Side-chain changes in a nanobody modeled against an Ilyobacter hydrolase

The starting design is a 122-residue nanobody that lays its CDR3 across a set of helices and loops on its target, with CDR1, CDR2 and part of the framework also touching. The target is a haloacid dehalogenase domain protein hydrolase from Ilyobacter, or possibly one domain of it. All structures here are models, and every effect on binding is computed rather than measured.

Target sequence: MKKFDLVIFDLDGTLTDSRVGITKSVSYALDKMGIKPTSLKELEHFIGPPLMDTFMGHYKFSKCDSEKAVNLFRERYSEKGLYENIPFHNINTLLSDLKKSGMKLAVATSKPQHFSEKILDHFLLSQYFDEIIGSSLDNSFSHKNEIIAETLKRFPGISKEKTVMVGDRKFDIEGARENGILSIGVKYGFADPGEIDAACPQFQADNVEDLFKILL

Starting nanobody: QVQLQESGGGLVQPGGSLRLSCAASGFTFSKYEMSWVRQAPGEGREWVSDISDSGDRGYYADSVKGRFTIARDNVKNTLYLLMDSLKSDDTAVYYCARLAIGDGIFQWGYYWGQGTQVTVSS

Structure prediction before any mutation:
Amino acid sequence: MKKFDLVIFDLDGTLTDSRVGITKSVSYALDKMGIKPTSLKELEHFIGPPLMDTFMGHYKFSKCDSEKAVNLFRERYSEKGLYENIPFHNINTLLSDLKKSGMKLAVATSKPQHFSEKILDHFLLSQYFDEIIGSSLDNSFSHKNEIIAETLKRFPGISKEKTVMVGDRKFDIEGARENGILSIGVKYGFADPGEIDAACPQFQADNVEDLFKILL
Amino acid sequence: QVQLQESGGGLVQPGGSLRLSCAASGFTFSKYEMSWVRQAPGEGREWVSDISDSGDRGYYADSVKGRFTIARDNVKNTLYLLMDSLKSDDTAVYYCARLAIGDGIFQWGYYWGQGTQVTVSS
Repeated sequence: MKKFDLVIFDLDGTLTDSRVGITKSVSYALDKMGIKPTSLKELEHFIGPPLMDTFMGHYKFSKCDSEKAVNLFRERYSEKGLYENIPFHNINTLLSDLKKSGMKLAVATSKPQHFSEKILDHFLLSQYFDEIIGSSLDNSFSHKNEIIAETLKRFPGISKEKTVMVGDRKFDIEGARENGILSIGVKYGFADPGEIDAACPQFQADNVEDLFKILL
Repeated sequence: QVQLQESGGGLVQPGGSLRLSCAASGFTFSKYEMSWVRQAPGEGREWVSDISDSGDRGYYADSVKGRFTIARDNVKNTLYLLMDSLKSDDTAVYYCARLAIGDGIFQWGYYWGQGTQVTVSS
């Protein structure tokens, strides 16, 4: 007996690990600013807070130098970093098992839809999803609750009580709450320490294996 | 400041052709993917095509595949859309667009041009 009929996933930090593209782009910016690159793992603290704050606070850059570093980051990230990601371990198997169980699967992401489709196609994951909903071209910087609402409209025969949002940030959990659906907060993504706990999802997963236990 | 200026729209008969241009300034054009997006009367914006930063790969919506060609000139900082076999369904305002990444890495949007009108009527 399956617990859910519709499972909605975030992309970055839930299905795909985009740390490589982000940290390499930070390393590029630091190198151009005369700082010898550190290990990429040590640059993961740039994920979350505004880039300006981290350059100024951690590296003691002036505002002017921080603006230069942010621009260097954006150029490298736009050129290469957007596509430097990998699926989290066992995501392919999870999605396959959910489909075999008769569940409908969707993506709800803040990333523009056509970029999200290109990423999912590249990793051969798009085949599992009945709908892929990205940010609206009509609204810059779409909010997660709006994207989730649009996703739900694509499945009018599925009740909200049988629908769950899986995401790695508080915005996924809050967006699910605003839409009256359940949420699973994953802790293996990009959340700050304590962020998922504070957002109060109905379920938490430390890894993809925990998602198997919750969803199947 | 990022500036995008479209041109080349107009009235054309079904089966006809047009070439749209977009002059870009205020950023290092050759470092960014560029997009064409269109908006028909009373509808939302519809993605049409993307082109890689170098211009070696183009991507197309199913509705235009085989009829439209995206191209760019990184010396002239100009994006193009070559439209062949135009249909009445192609009537729209066409926008040149570039991805905008906010101060937070997961904040996404677009810079938009003013648009150029393409009208396909018999």

Numbering is sequential along each chain and follows no antibody scheme. In CDR3, Ile105 sits among the target's helical residues Ile22, Leu51, Phe73 and Tyr77, while Leu99, Ile101, Phe106 and Trp108 add further packing. The nanobody's Lys31 pairs with target Glu79, and its Glu33 and Asp50 pair with target Lys118. Framework residues Val37, Trp47 and Trp112 join Tyr110 of CDR3 around the target's loop residue Leu137. Each mutant is compared with the working design, meaning the best so far, which at first is this nanobody.

1. I105V leaves predicted binding essentially unchanged. Valine, one carbon smaller, keeps this CDR3 position against target Ile22, Leu51 and Phe73 but no longer reaches Tyr77. The hydrophobic patch seems to accept either branched side chain, and the working design keeps isoleucine.

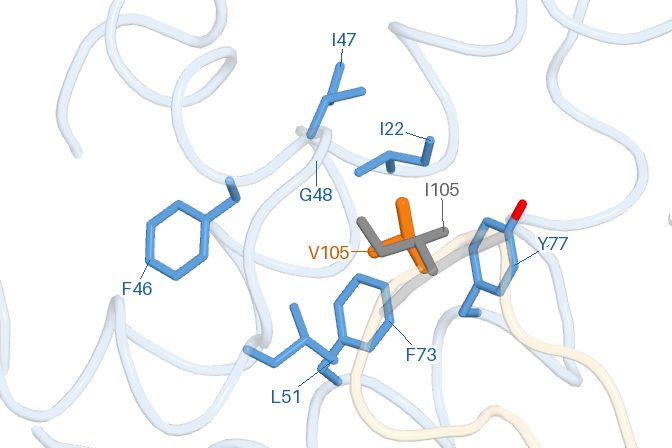
I105V beside target Ile22, Leu51, Phe73 and Tyr77, with the old side chain gray, the new one orange and target residues blue. In every panel, a dashed line is a polar contact in that particular model; the text follows the consensus of the predictions, so the two can differ.

2. K31T is disfavored by the calculation. Lys31 in CDR1 forms a salt bridge with Glu79 on a target helix, and with threonine there the nanobody cannot be placed reliably. A short, neutral side chain presumably has neither the reach nor the charge to suit this acidic spot. Lysine stays.

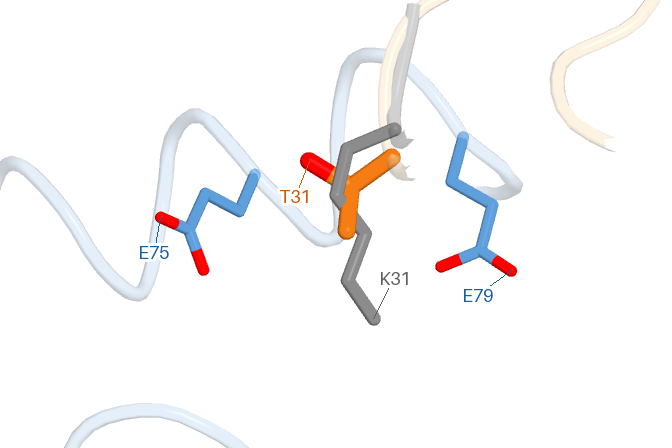
K31T with target Glu75 and Glu79.

3. I105Y comes out behind in the prediction and is dropped. Isoleucine fits among target Ile22, Leu51, Phe73 and Tyr77, whereas the tyrosine mutant has no well-defined binding mode. Since valine is tolerated, the likely difficulty is fitting a large ring with a polar tip into a space suited to compact aliphatic groups.

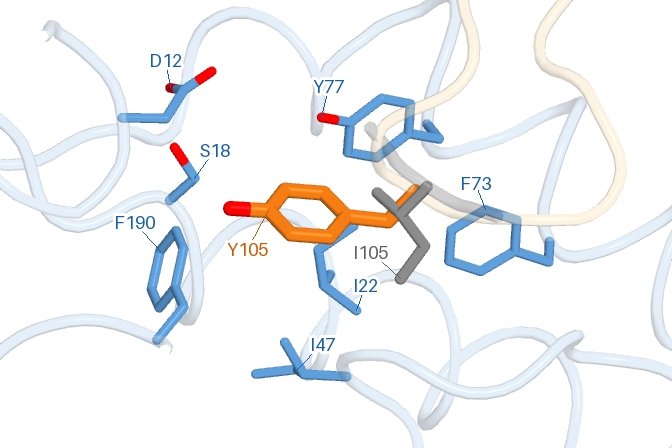
I105Y with target Asp12, Ile22, Phe73, Tyr77 and Phe190.

4. L99I/W108F is expected to hurt. These CDR3 residues share target Leu82, with Leu99 also touching target Phe115 and Trp108 lying against target Lys111 and Pro112. The mutant's placement is uncertain. Moving a branch point and shrinking a ring together may loosen this cluster, but the comparison cannot assign the loss to either change, and the pair is set aside.

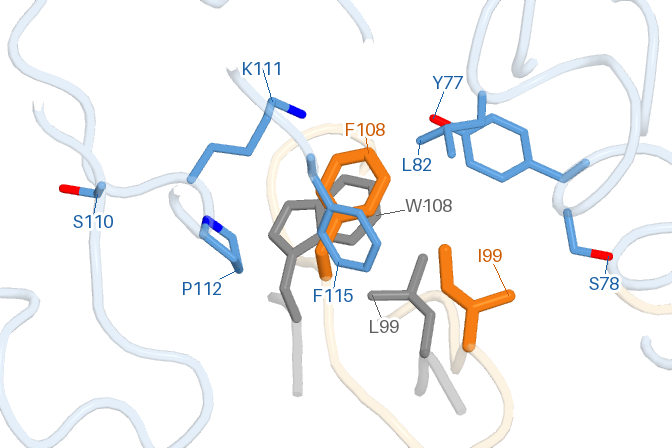
L99I/W108F with target Leu82, Lys111, Pro112 and Phe115.

5. With D103F, predicted binding is reduced. Asp103 in CDR3 makes a main-chain hydrogen bond to the backbone of target Leu51, and the mutant yields no dependable complex. Phenylalanine has the same backbone groups, so that contact alone does not explain the result. Aspartate, which is retained, may better support the local loop shape.

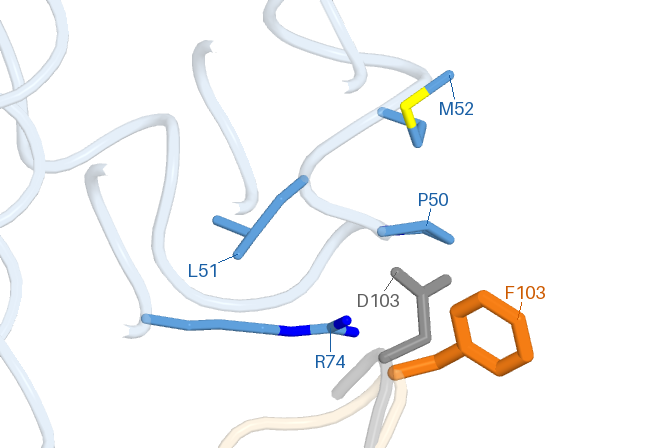
D103F with target Pro50, Leu51, Met52 and Arg74.

6. G104T/W108F comes out far ahead in the prediction and becomes the working design. Gly104 in CDR3 has no consistent partner, while threonine rests against Pro50 in a target loop. Phe108 keeps the contacts that tryptophan makes with target Leu82, Lys111 and Pro112, and the nanobody's Ile101 gains packing against target Arg74. Threonine plausibly adds surface and restrains the loop while the smaller ring still covers its patch, though the gain belongs to the two changes together.

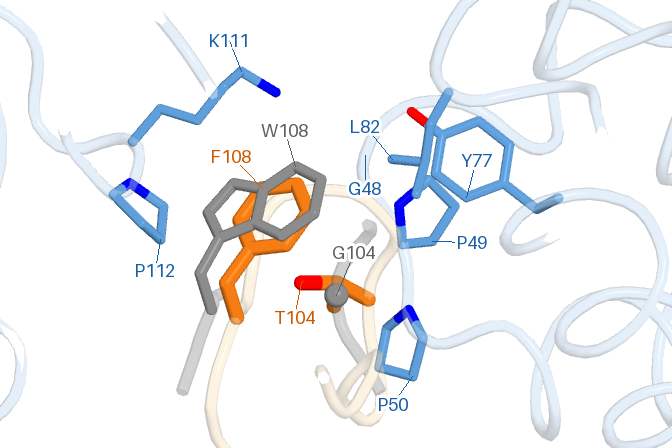
G104T/W108F with target Pro49, Pro50, Leu82, Lys111 and Pro112.

7. F106G/F108W is inferior by the score. In the working design, Phe106 of CDR3 lies against target Ile22, Ile47 and Phe190, and glycine holds none of these. The restored tryptophan adds target Tyr77, Phe115 and Phe141 to the contacts of Phe108, while the nanobody's Ile105 trades target Tyr77 for Phe46. Removing the ring at 106 is a plausible cost, but the larger ring at 108 could also displace its neighbors. Both phenylalanines stay.

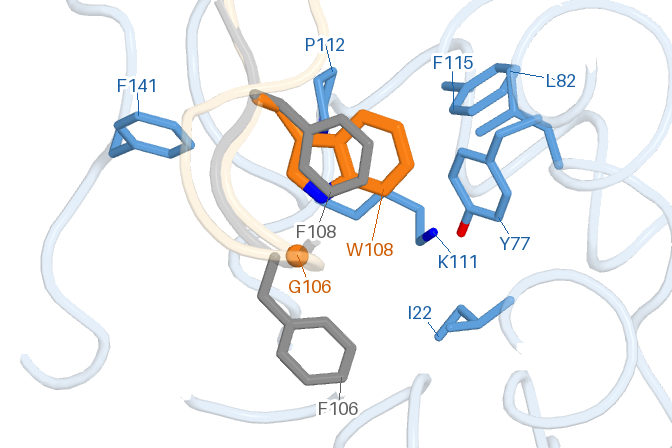
F106G/F108W with target Ile22, Tyr77, Leu82, Phe115 and Phe141.

8. The calculation disfavors E33F, so it is not kept. Glu33 in CDR1 leans on target Tyr83, hydrogen-bonds to it and forms a salt bridge with target Lys118. Phenylalanine exchanges all this for contact with target Phe115, which apparently does not repay the lost polar interactions or the added bulk.

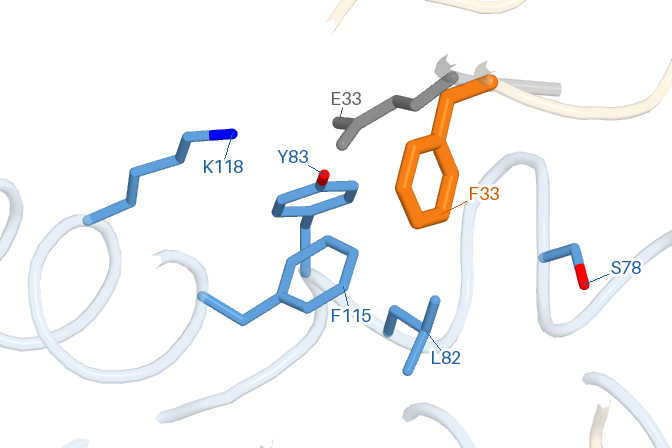
E33F with target Tyr83, Phe115 and Lys118.

9. E33D sharply reduces predicted binding. The charge is preserved, yet the model no longer settles on a bound arrangement. Aspartate is one methylene shorter and may bring a carboxylate into the interface without reaching target Tyr83 and Lys118, the partners that satisfy glutamate. The working design is unchanged.

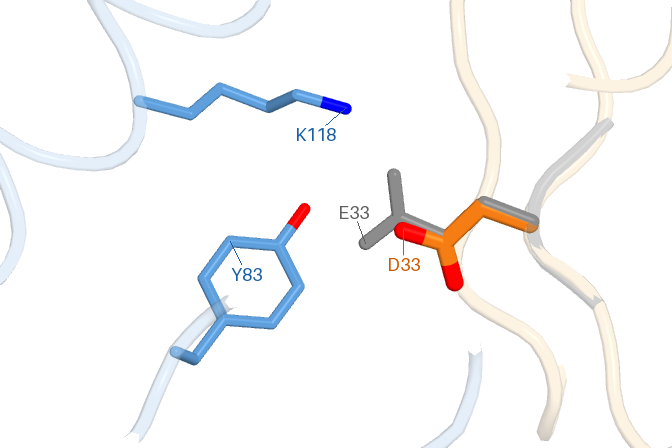
E33D laid onto the earlier design's pose, with target Tyr83 and Lys118.

10. Y110S is strongly disfavored by the calculation. Tyr110, near the end of CDR3, spans the target's loop residues Pro112 and Leu137 and hydrogen-bonds to its helical His114. The serine mutant has no trustworthy placement. Serine keeps a hydroxyl but is probably too small to bridge these surfaces, and tyrosine remains.

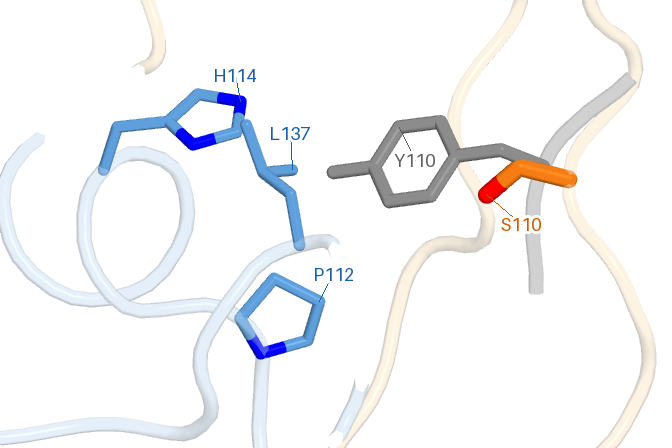
Y110S laid onto the earlier design's pose, with target Pro112, His114 and Leu137.

11. I101D is expected to hurt badly and is discarded. Ile101 in CDR3 lies along a target helix, touching Arg74 and Tyr77 there and hydrogen-bonding to that arginine through its own backbone. With aspartate, the complex is poorly defined. Although an acid could in principle pair with arginine, this position seems to need nonpolar surface against the helix.

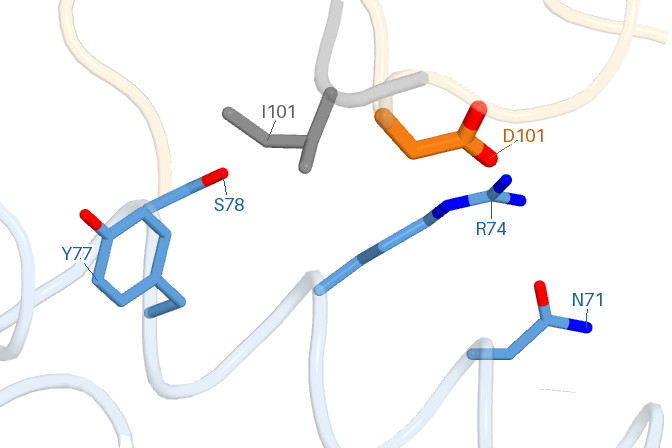
I101D laid onto the earlier design's pose, with target Asn71, Arg74, Tyr77 and Ser78.

12. I105V, now made alongside Thr104 and Phe108, improves predicted binding and is carried forward. Here isoleucine touches target Ile22, Phe73 and Tyr77, and valine keeps the first two while exchanging Tyr77 for the target's loop residue Ile47. The same change is neutral in the starting design, which suggests that the altered CDR3 sits a little differently and now suits the smaller side chain.

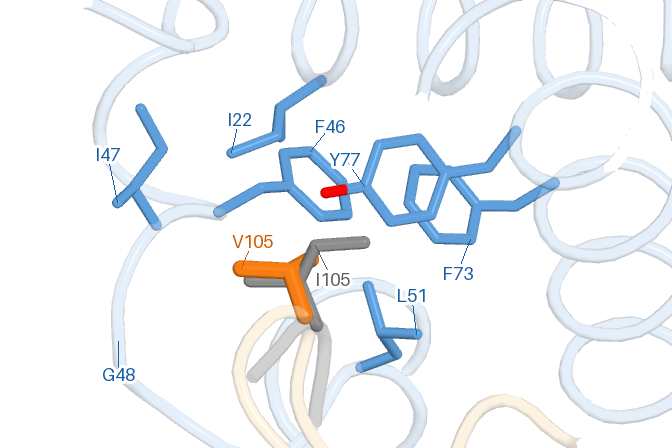
I105V with target Ile22, Ile47, Phe73 and Tyr77.

13. G102S/Y110F falls far behind in the prediction. The backbone of Gly102 in CDR3 hydrogen-bonds to target Arg74, and Tyr110 bonds to target His114 while covering Pro112 and Leu137. No convincing complex emerges for the mutant. Serine may hinder a turn that glycine makes easily, and phenylalanine lacks the tyrosine hydroxyl, but the two effects cannot be separated. Neither change is kept.

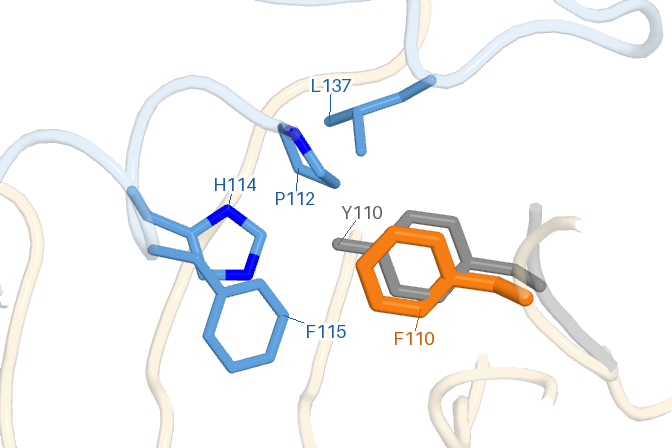
Y110F laid onto the earlier design's pose, with target Pro112, His114, Phe115 and Leu137.

14. Y110V is far inferior by the score. Where tyrosine links target Pro112, His114 and Leu137, valine leaves the nanobody's position unresolved. Taken with the serine result, this suggests that a small side chain, polar or hydrophobic, cannot replace the reach and flat face of the ring. Tyr110 is retained.

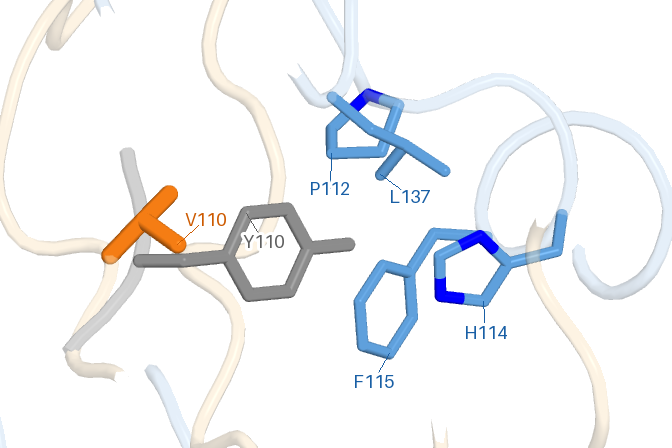
Y110V laid onto the earlier design's pose, with target Pro112, His114, Phe115 and Leu137.

15. With T104A, predicted binding is greatly reduced, so threonine stays. Thr104 rests on target Pro50, and trimming it to alanine leaves no reliable binding mode. This single change shows that threonine matters in the current loop, perhaps because its branched side chain both meets the proline ring and limits backbone motion. It also supports a role for G104T in the earlier paired gain, without establishing what W108F contributes.

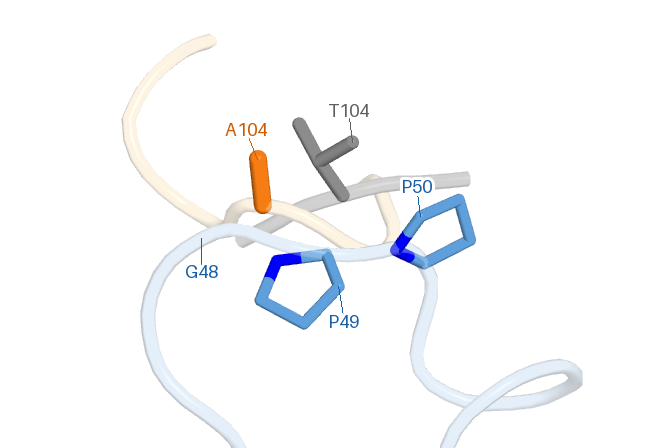
T104A with target Gly48, Pro49 and Pro50.

16. E33P is favored by the calculation and joins the working design. Proline gives up glutamate's interactions with target Tyr83 and Lys118 and settles against the target helix at Ser78 and Glu79. The nanobody's Asp53 gains packing and a backbone hydrogen bond to target Glu79, and its Trp47 gains a hydrogen bond to target His114 as Tyr110 loses its own. A compact, neutral, rigid residue may permit a reseating that bulky phenylalanine and charged aspartate do not.

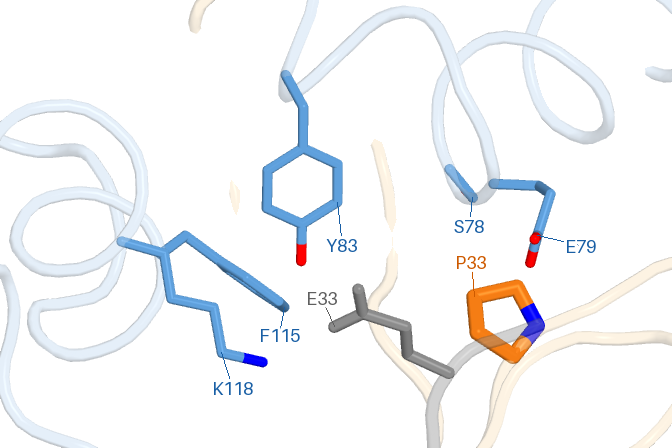
E33P with target Ser78, Glu79, Tyr83 and Lys118.

The best design overall carries E33P/G104T/I105V/W108F. It comes out far ahead of the start in the prediction, and its interface is modeled with confidence.

Final nanobody: QVQLQESGGGLVQPGGSLRLSCAASGFTFSKYPMSWVRQAPGEGREWVSDISDSGDRGYYADSVKGRFTIARDNVKNTLYLLMDSLKSDDTAVYYCARLAIGDTVFQFGYYWGQGTQVTVSS

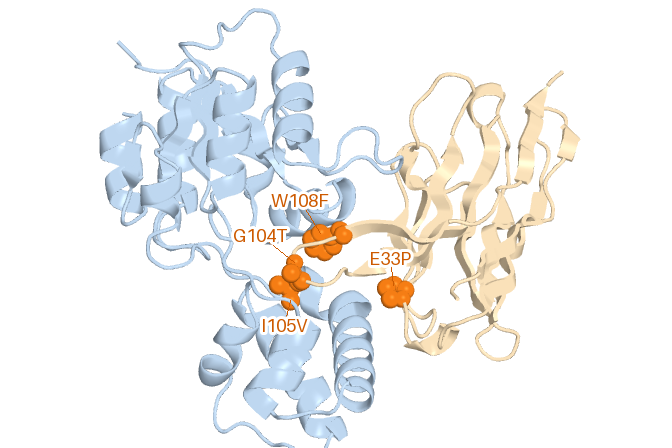
The whole final complex, with the target pale blue, the nanobody pale orange and the side chains that differ from the start as orange spheres.

Against this target, the predictions favor a largely hydrophobic CDR3 with closely matched side-chain sizes. That means isoleucine at 101 against target Arg74 and Tyr77, threonine at 104 on target Pro50, and a compact aliphatic residue at 105, preferably valine in this loop, among target Ile22, Leu51 and Phe73. Tyrosine is favored at 110, probably for its ring over target Pro112 and Leu137, since its hydrogen bond is absent from the final model. The best design also sets Phe106 against target Ile22, Ile47 and Phe190, Phe108 against target Leu82, Lys111 and Pro112, and Leu99 against target Phe115, though these positions are tested only in paired changes. The backbones of Ile101, Gly102 and Asp103 tie the loop to target Arg74 and Leu51.

Outside CDR3, the predictions favor proline at 33, with glutamate next, and lysine over threonine at 31. The nanobody's Asp50 keeps its salt bridge to target Lys118 and its framework still covers target Leu137, although no mutant tests those nanobody residues. The calculations argue against aromatic bulk at nanobody positions 33, 103 and 105, aspartate at 33 or 101, and cutting back the side chains at 104 or 110.